# Substitutions in a minibinder against a Bacteroidota sorting domain protein

The starting design is an 84-residue minibinder with two helices, lying against a secretion system C-terminal sorting domain-containing protein from Bacteroidota.

Target: MKQAIILSFLTLLLYVNVQAQDATNAVKVFPNPATNVVNIIGLLNTSTAQITIRDINGNQVLHHQWRIKNNALNIPISNLKKGIYLISIRSDLQTIQRKFYKQ

Starting design: DPLEILRIAKKILEKMVDTFIKNLRFLLVRKVQQNPELSEEEKERKEKAIKRLLKILKKLLFRFVDDFFKDLKKEVIEEIENHN

Co-folded model of the target and the binder:
Amino acid sequence: MKQAIILSFLTLLLYVNVQAQDATNAVKVFPNPATNVVNIIGLLNTSTAQITIRDINGNQVLHHQWRIKNNALNIPISNLKKGIYLISIRSDLQTIQRKFYKQ
Amino acid sequence: DPLEILRIAKKILEKMVDTFIKNLRFLLVRKVQQNPELSEEEKERKEKAIKRLLKILKKLLFRFVDDFFKDLKKEVIEEIENHN
């Protein structure tokens, strides 16, 4: 009896973790390569999210606090130099990291 | 050291509970936001309710973990005392 309850709980933990990971994988960044704008879709709406873009050296080139609406963000990047960047989006609901290439 | 092993195992299980709650919150809020039949006001209300309920669930799960490891610790101490 107790062994079945514990096994069921561990199975539920695994299931929930896998489902959350799958849902996070639905977050997409485009276009890539990007020129003037990076679009991120599949986000959860939230009143406050911390958005950070870092270059390959770890230098923070953008940091904003924005509301997420329509499950998306559109970030102008015309001022960024050509190269690879890591975008991080953090809110109370999710943490997302994605790479993109600025051309 | 069997008591140190229990302490580490408890920390691991606590981390697993915290991750489970965060992931469950994410999935439930996502389901609310994807429901086209809900107004924006109703979505906000349901999201707040989800967060409150999961906070309570987290406390209950941590209490269960504490009680479970308290019992295990007692058994380990008794075994150590019986071998001395």
């Amino acid at each position: 009896m107790k062994q079945a309850i514990i096994l069921s709980f561990l199975t539920l933990l695994l299931y929930v973790n896998v489902q959350a990971q799958d849902a996070t994988n639905a977050v997409k960044v485009f276009p890539n390569p990007a020129t003037n704008v990076v679009n991120i879709i599949g986000l959860l709406n939230t009143s406050t999210a911390q958005i950070t873009i870092r270059d390959i050296n770890g230098n923070q080139v953008l940091h904003h606090q924005w509301r997420i609406k329509n499950n998306a963000l559109n970030i102008p990047i015309s001022n960024l130099k050509k190269g690879i960047y890591l975008i991080s989006i953090r809110s109370d609901l999710q943490t997302i990291q994605r790479k993109f290439y600025k051309q | 050291d069997p008591l140190e092993i229990l302490r580490i195992a408890k920390k691991i299980l606590e981390k697993m509970v915290d991750t489970f709650i965060k992931n469950l919150r994410f999935l439930l809020v996502r389901k609310v936001q994807q429901n086209p039949e809900l107004s924006e006001e109703e979505k906000e209300r349901k999201e707040k309710a989800i967060k409150r309920l999961l906070k309570i669930l987290k406390k209950l799960l941590f209490r269960f973990v504490d009680d479970f490891f308290k019992d295990l610790k007692k058994e380990v101490i008794e075994e150590i005392e019986n071998h001395n």

The binder's first helix makes most of the contact. Its M16, F20, N23 and L27 follow a target helix from L12 to A20, while its R25, F26, V29, R30 and Q33 reach the region around target L44 and L93. From the second helix, L61 touches target F9 and K51 pairs with target D92.

All structures and binding effects here are computed rather than measured, and may be mistaken. Each step alters the current lead, meaning the best design so far.

## Step 1: L60A

Would you expect L60A to loosen the binder's hold on the target?

Prediction: No, the hold is about the same. Neither leucine nor alanine at this second-helix position keeps contact with the target. The starting design remains the lead.

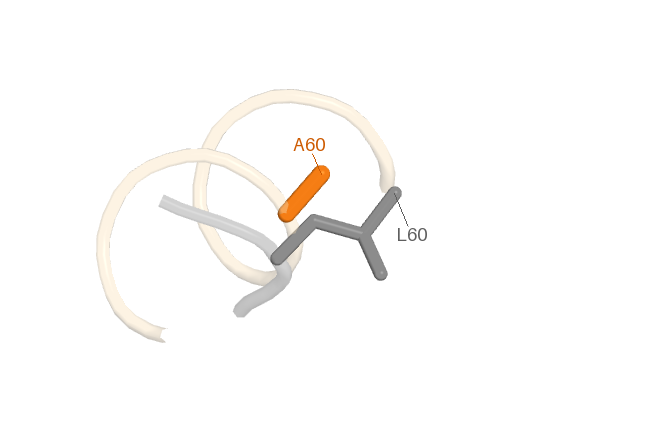
L60A, with no target residue near enough to draw; close-ups show old side chains in gray, new ones in orange and target residues in blue. Dashes in these pictures mark polar contacts in a single prediction; the text goes by what most predictions agree on, which may be fewer bonds.

## Step 2: L57G

Is L57G positive, negative or null for affinity?

Prediction: Null, most likely. This second-helix position also lies off the interface, and even glycine, which tends to weaken helices, seems tolerated. The lead stays.

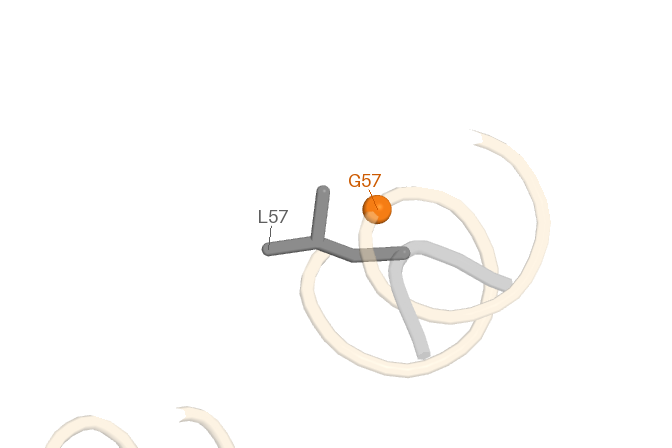
L57G, with no target residue close enough to show.

## Step 3: T19G and Q33G

How does the binder with T19G and Q33G compare with the current lead?

Prediction: It probably underperforms. Binder T19 only grazes target N17, but Q33 rests against target L44 and N45 and hydrogen-bonds to N71 and the N45 backbone. The glycines keep none of this. Losing Q33 looks costlier, though both substitutions could loosen the first helix. Neither is kept.

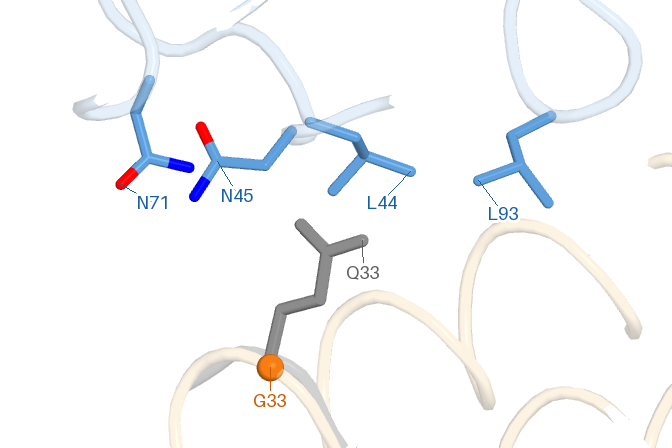
Q33G beside target L44, N45, N71 and L93.

## Step 4: F20A, F26Y, E42D and L57G

True or false: with F20A, F26Y, E42D and L57G, the binder binds less well than the current lead?

Prediction: False; it binds better. Binder A20 keeps target L13 but gives up phenylalanine's contacts with L12 and V16. Binder Y26 retains target L44 and Q94, trading A20 and A23 for T24. Positions 42 and 57 stay off the interface. Less crowding at 20 or a better fit at 26 could explain the gain, and all four substitutions enter the lead.

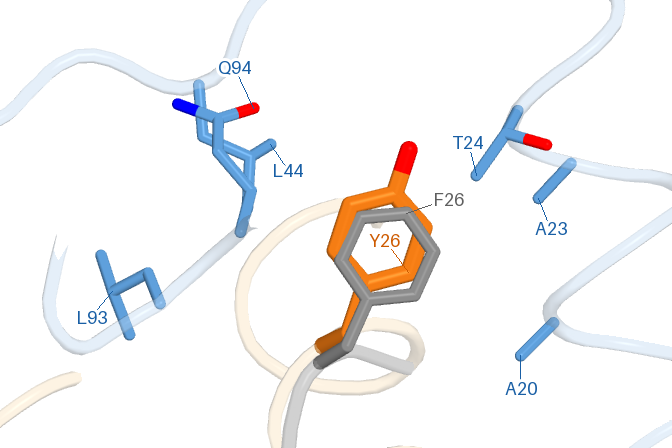
F26Y among target A20, A23, T24, L44, L93 and Q94.

## Step 5: A20E, R25A, K51Q and L61F

Would you expect A20E, R25A, K51Q and L61F to loosen the hold?

Prediction: Yes, considerably. Binder E20 gains hydrogen bonds to target N17, but binder N23 loses its own. R25A removes the lead's salt bridge to target D92, Q51 only brushes target L93, and F61 still meets target F9. Losing the charge pair while placing an acid beside target L13 may outweigh the new bonds. The set is dropped.

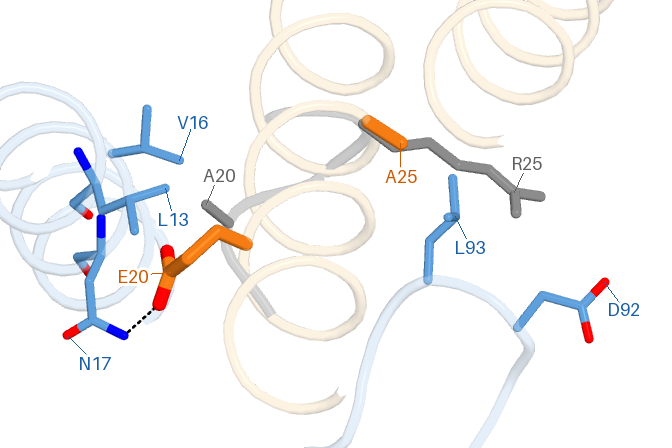
A20E and R25A with target L13, V16, N17, D92 and L93.

## Step 6: L13H, R25D, Y26W and V29A

Are L13H, R25D, Y26W and V29A together positive, negative or null for affinity?

Prediction: Strongly negative, most likely. The complex cannot be modelled reliably, so explanations rest on the old contacts. R25D puts an acid where arginine pairs with target D92, and L13H brings polarity to the contact with target F9. Near target L44, position 26 grows while 29 shrinks. The lead stands.

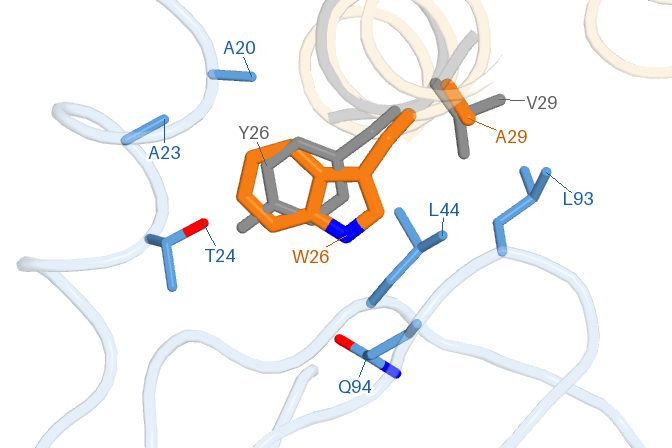
Y26W and V29A with target A20, A23, T24, L44, L93 and Q94.

## Step 7: A20V and R30I

How does the binder fare against the current lead with A20V and R30I?

Prediction: It probably falls far short. Binder V20 touches target L13 just as alanine does. I30 keeps target L44 but loses arginine's reach to A23, and binder L61 slips off target F9. The shorter, branched residue at 30 may be responsible, but the effects are not separated. Both are discarded.

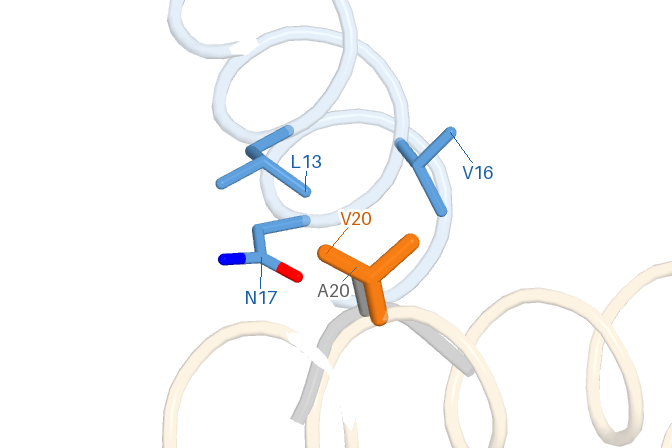
A20V facing target L13, V16 and N17.

## Step 8: A20T

True or false: A20T leaves the binder binding less well than the current lead?

Prediction: False; it binds better. Threonine keeps target L13, adds V16 and hydrogen-bonds to N17. Its methyl and hydroxyl groups seem to suit this partly greasy, partly polar spot. Binder L24 also gains target V16, and binder F64 gains target I6 and F9. A20T joins the lead.

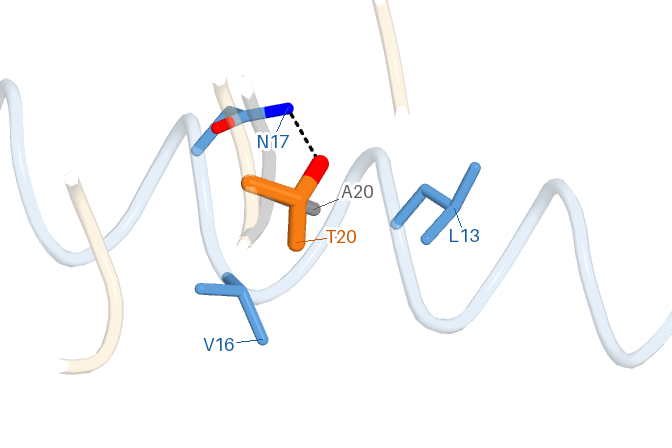
A20T facing target L13, V16 and N17.

## Step 9: L13M, T20A, Y26I and L53G

Would you expect L13M, T20A, Y26I and L53G to loosen the hold?

Prediction: Yes, by a lot. Binder M13 leaves target F9 for I6 and L10, I26 loses target T24, and position 53 stays out of contact. Alanine at 20 loses target V16, though its backbone bonds to N17. Binder R30 gains hydrogen bonds to the target backbone, apparently too little compensation for undoing A20T and altering the packing. None is retained.

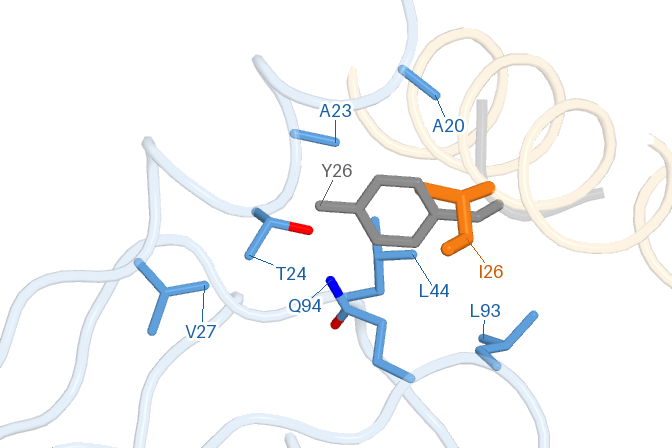
Y26I among target A20, A23, T24, V27, L44, L93 and Q94.

## Step 10: L13F and Q33G

Is the pair L13F and Q33G positive, negative or null for affinity?

Prediction: Strongly negative, most likely. Binder F13 keeps target F9 and adds L10, but G33 forfeits the contacts with target L44, N45 and N71. Binder K51 also replaces R25 as the partner of target D92. Both designs containing Q33G suffer, suggesting that the glutamine matters. The lead is unchanged.

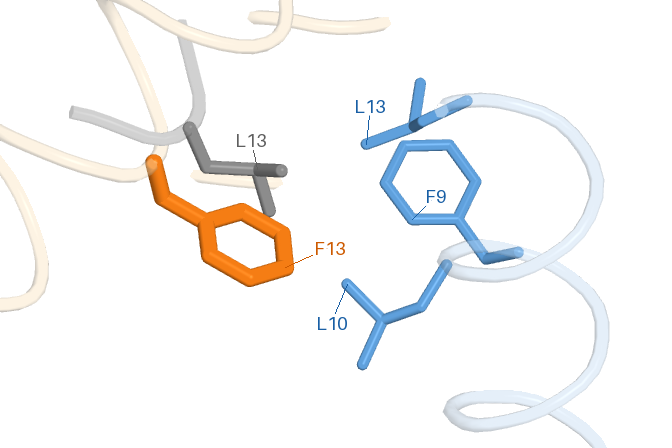
L13F near target F9, L10 and L13.

## Step 11: L61M and K73N

How does the binder with L61M and K73N measure up to the current lead?

Prediction: It probably outperforms it. Binder M61 lies against target F9 as leucine does, and position 73 makes no lasting contact either way. Flexible methionine may fit the ring better, but the contacts do not explain the gain. Both substitutions carry forward.

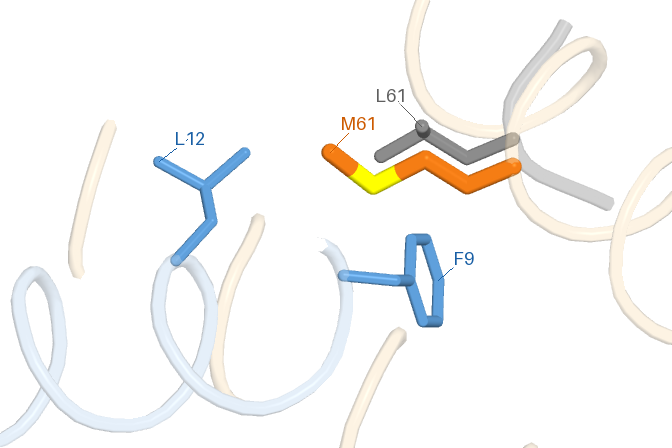
L61M beside target F9 and L12.

## Step 12: N23R and V29R

True or false: N23R and V29R make the binder bind less well than the current lead?

Prediction: True, it binds less well. Binder R23 stays against target N17 and A20 but loses asparagine's hydrogen bond to N17. R29 keeps target L44 and L93 and adds a bond to the N45 backbone. The lost bond, or a charge beside those leucines, may cost more than is gained. The pair is set aside.

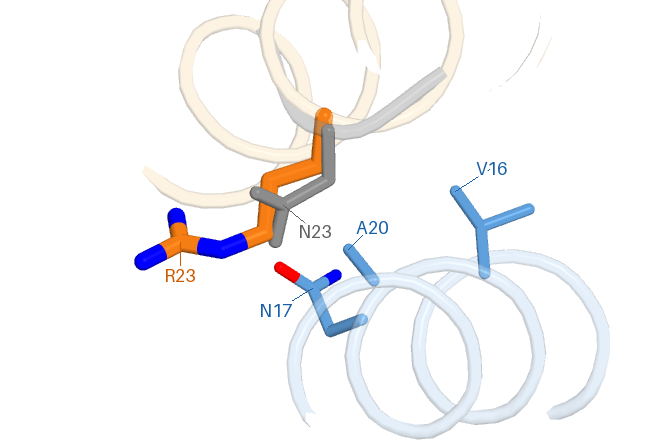
N23R with target V16, N17 and A20.

## Step 13: V17Y, R25I, L27E and R30G

Would you expect V17Y, R25I, L27E and R30G to loosen the hold?

Prediction: Yes, sharply, and no dependable arrangement emerges. In the lead, binder V17 touches target F9, R25 pairs with D92, L27 covers target Q19 and A20, and R30 lies along A23 and L44. Added bulk, a lost salt bridge, an acid and a glycine could each disrupt that face. The lead holds.

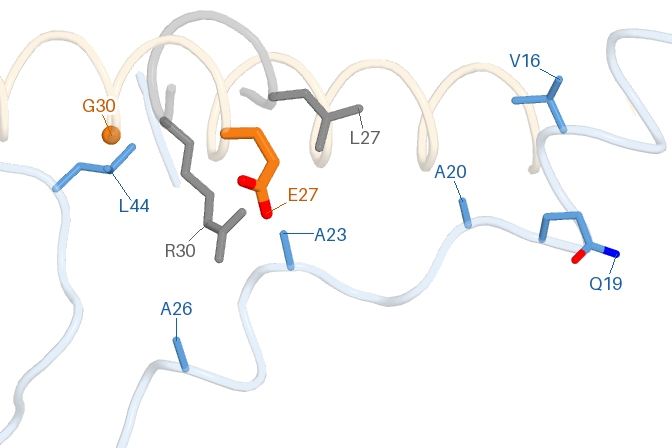
L27E and R30G with target V16, Q19, A20, A23, A26 and L44.

## Step 14: T19H, T20I, Q33T and D71Y

Are T19H, T20I, Q33T and D71Y positive, negative or null for affinity?

Prediction: Strongly negative, most likely, with the binder's placement uncertain. Isoleucine lacks the hydroxyl that binder T20 offers target N17, and threonine at 33 may be too short to reach target N45 and N71. Binder T19 and D71 only skim target N17 and K2, respectively. All are dropped.

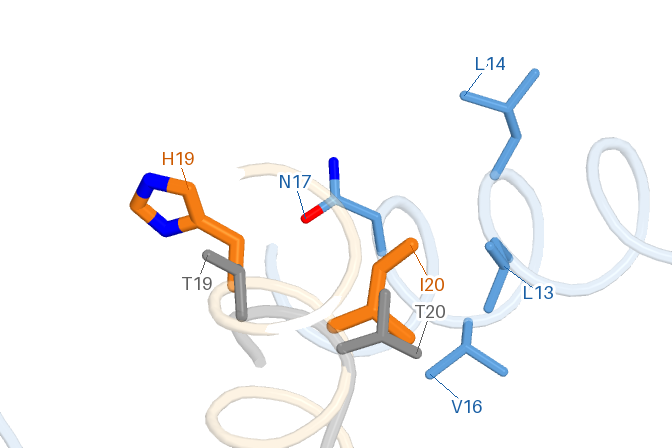
T20I and T19H near target L13, L14, V16 and N17.

## Step 15: D1S, M16L, K55E and F68Y

How does the binder with D1S, M16L, K55E and F68Y compare with the current lead?

Prediction: It probably matches it. Binder L16 preserves the contact with target L13, and Y68 the one with target I6, as might be expected of similar side chains. Positions 1 and 55 sit off the interface. The lead stays as it is.

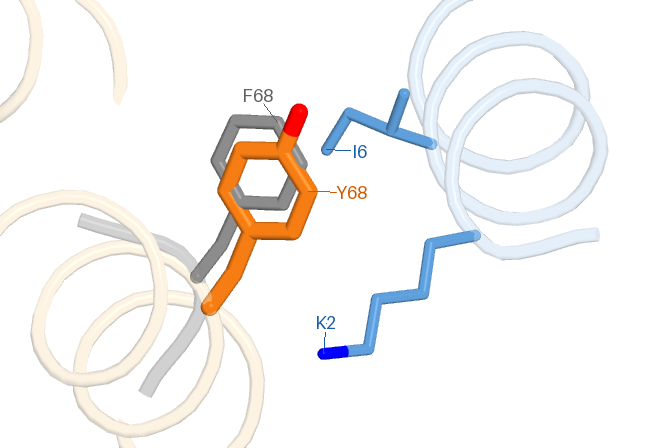
F68Y beside target K2 and I6.

## Step 16: L27H

True or false: with L27H, the binder binds less well than the current lead?

Prediction: True, much less well. Histidine keeps target A20 but loses Q19. Nearby, binder Y26 shifts off target Q94, and R25 loses its salt bridge to target D92. A flat, polar ring seems a poor replacement for leucine against this helix, so L27 stays.

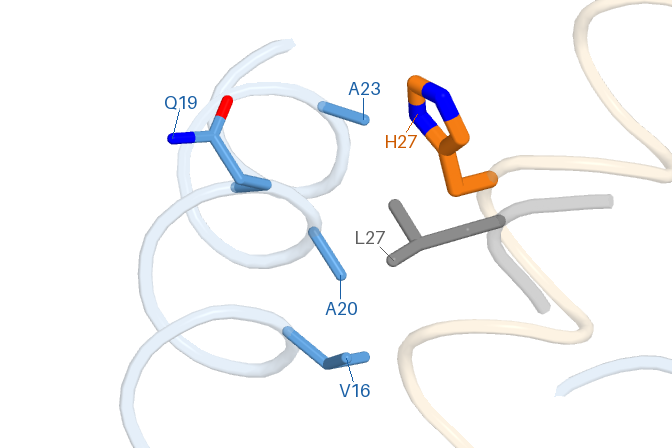
L27H against target V16, Q19, A20 and A23.

## Step 17: L24Q, R30A, E47K and F68M

Would you expect L24Q, R30A, E47K and F68M to loosen the hold?

Prediction: Yes, greatly, and the modelled complex is unreliable. L24Q makes a partner of target V16 polar, and R30A shortens the side chain spanning target A23 and L44. Either is a plausible cause. F68M removes a ring from target I6, while binder E47 has no contact to lose. None is adopted.

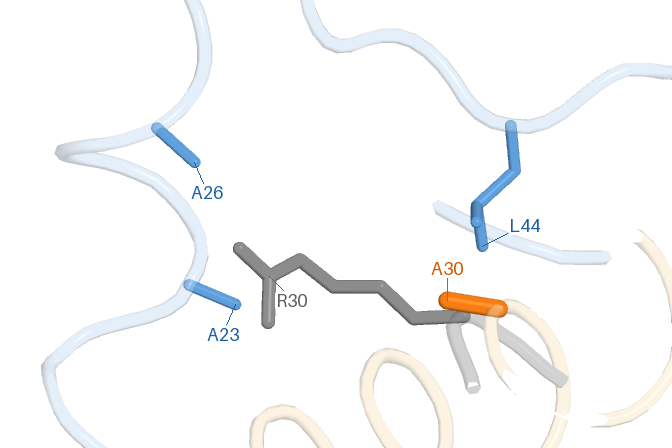
R30A near target A23, A26 and L44.

## Step 18: T20F

Is T20F positive, negative or null for affinity?

Prediction: Strongly negative, most likely. Phenylalanine touches target L12 as well as L13 and V16, but cannot supply threonine's hydrogen bond to N17. Binder L13 loses target F9, F64 loses target I5, and K51 takes over from R25 at target D92, suggesting that the ring displaces the binder. T20 stays.

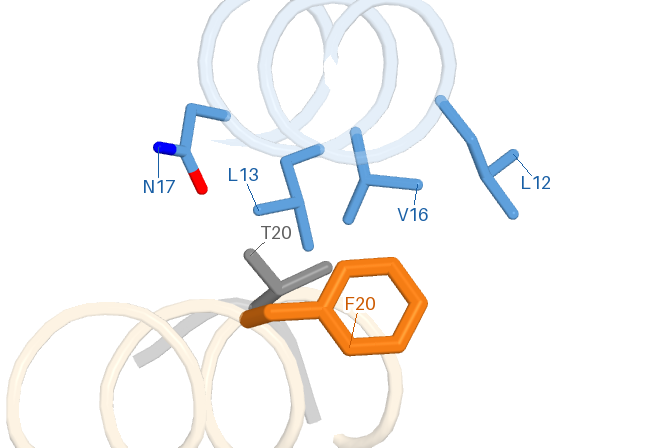
T20F against target L12, L13, V16 and N17.

## The final design

The best design comes from step 11 and differs from the start by F20T, F26Y, E42D, L57G, L61M and K73N. It is predicted to bind far better, with a confidently modelled interface.

Final design: DPLEILRIAKKILEKMVDTTIKNLRYLLVRKVQQNPELSEEDKERKEKAIKRLLKIGKKLMFRFVDDFFKDLNKEVIEEIENHN

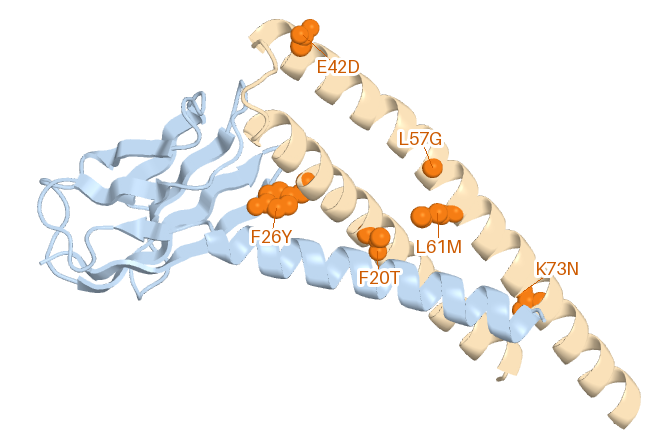
The final complex, with the target pale blue, the binder pale orange and side chains that differ from the start as orange spheres.

## What this target wants

The predictions favor nonpolar cover for the target's helix: binder L13, V17, M61, F64, V65 and F68 around target I5, I6 and F9, then M16, L24 and L27 further along. At binder position 20 they favor small, polar threonine, which joins N23 in bonding to target N17. Single substitutions support T20 and L27 most directly.

On evidence from combined substitutions, they also favor R25 opposite target D92, with aromatic Y26, nonpolar V29 and long R30 around target L44, and Q33 bonding to target N45 and N71. They disfavor a bulky ring at 20, polar replacements at 27, shortening 30 or 33, and removing the positive charge at 25. Off the interface, positions 57 and 60 appear tolerant of smaller residues.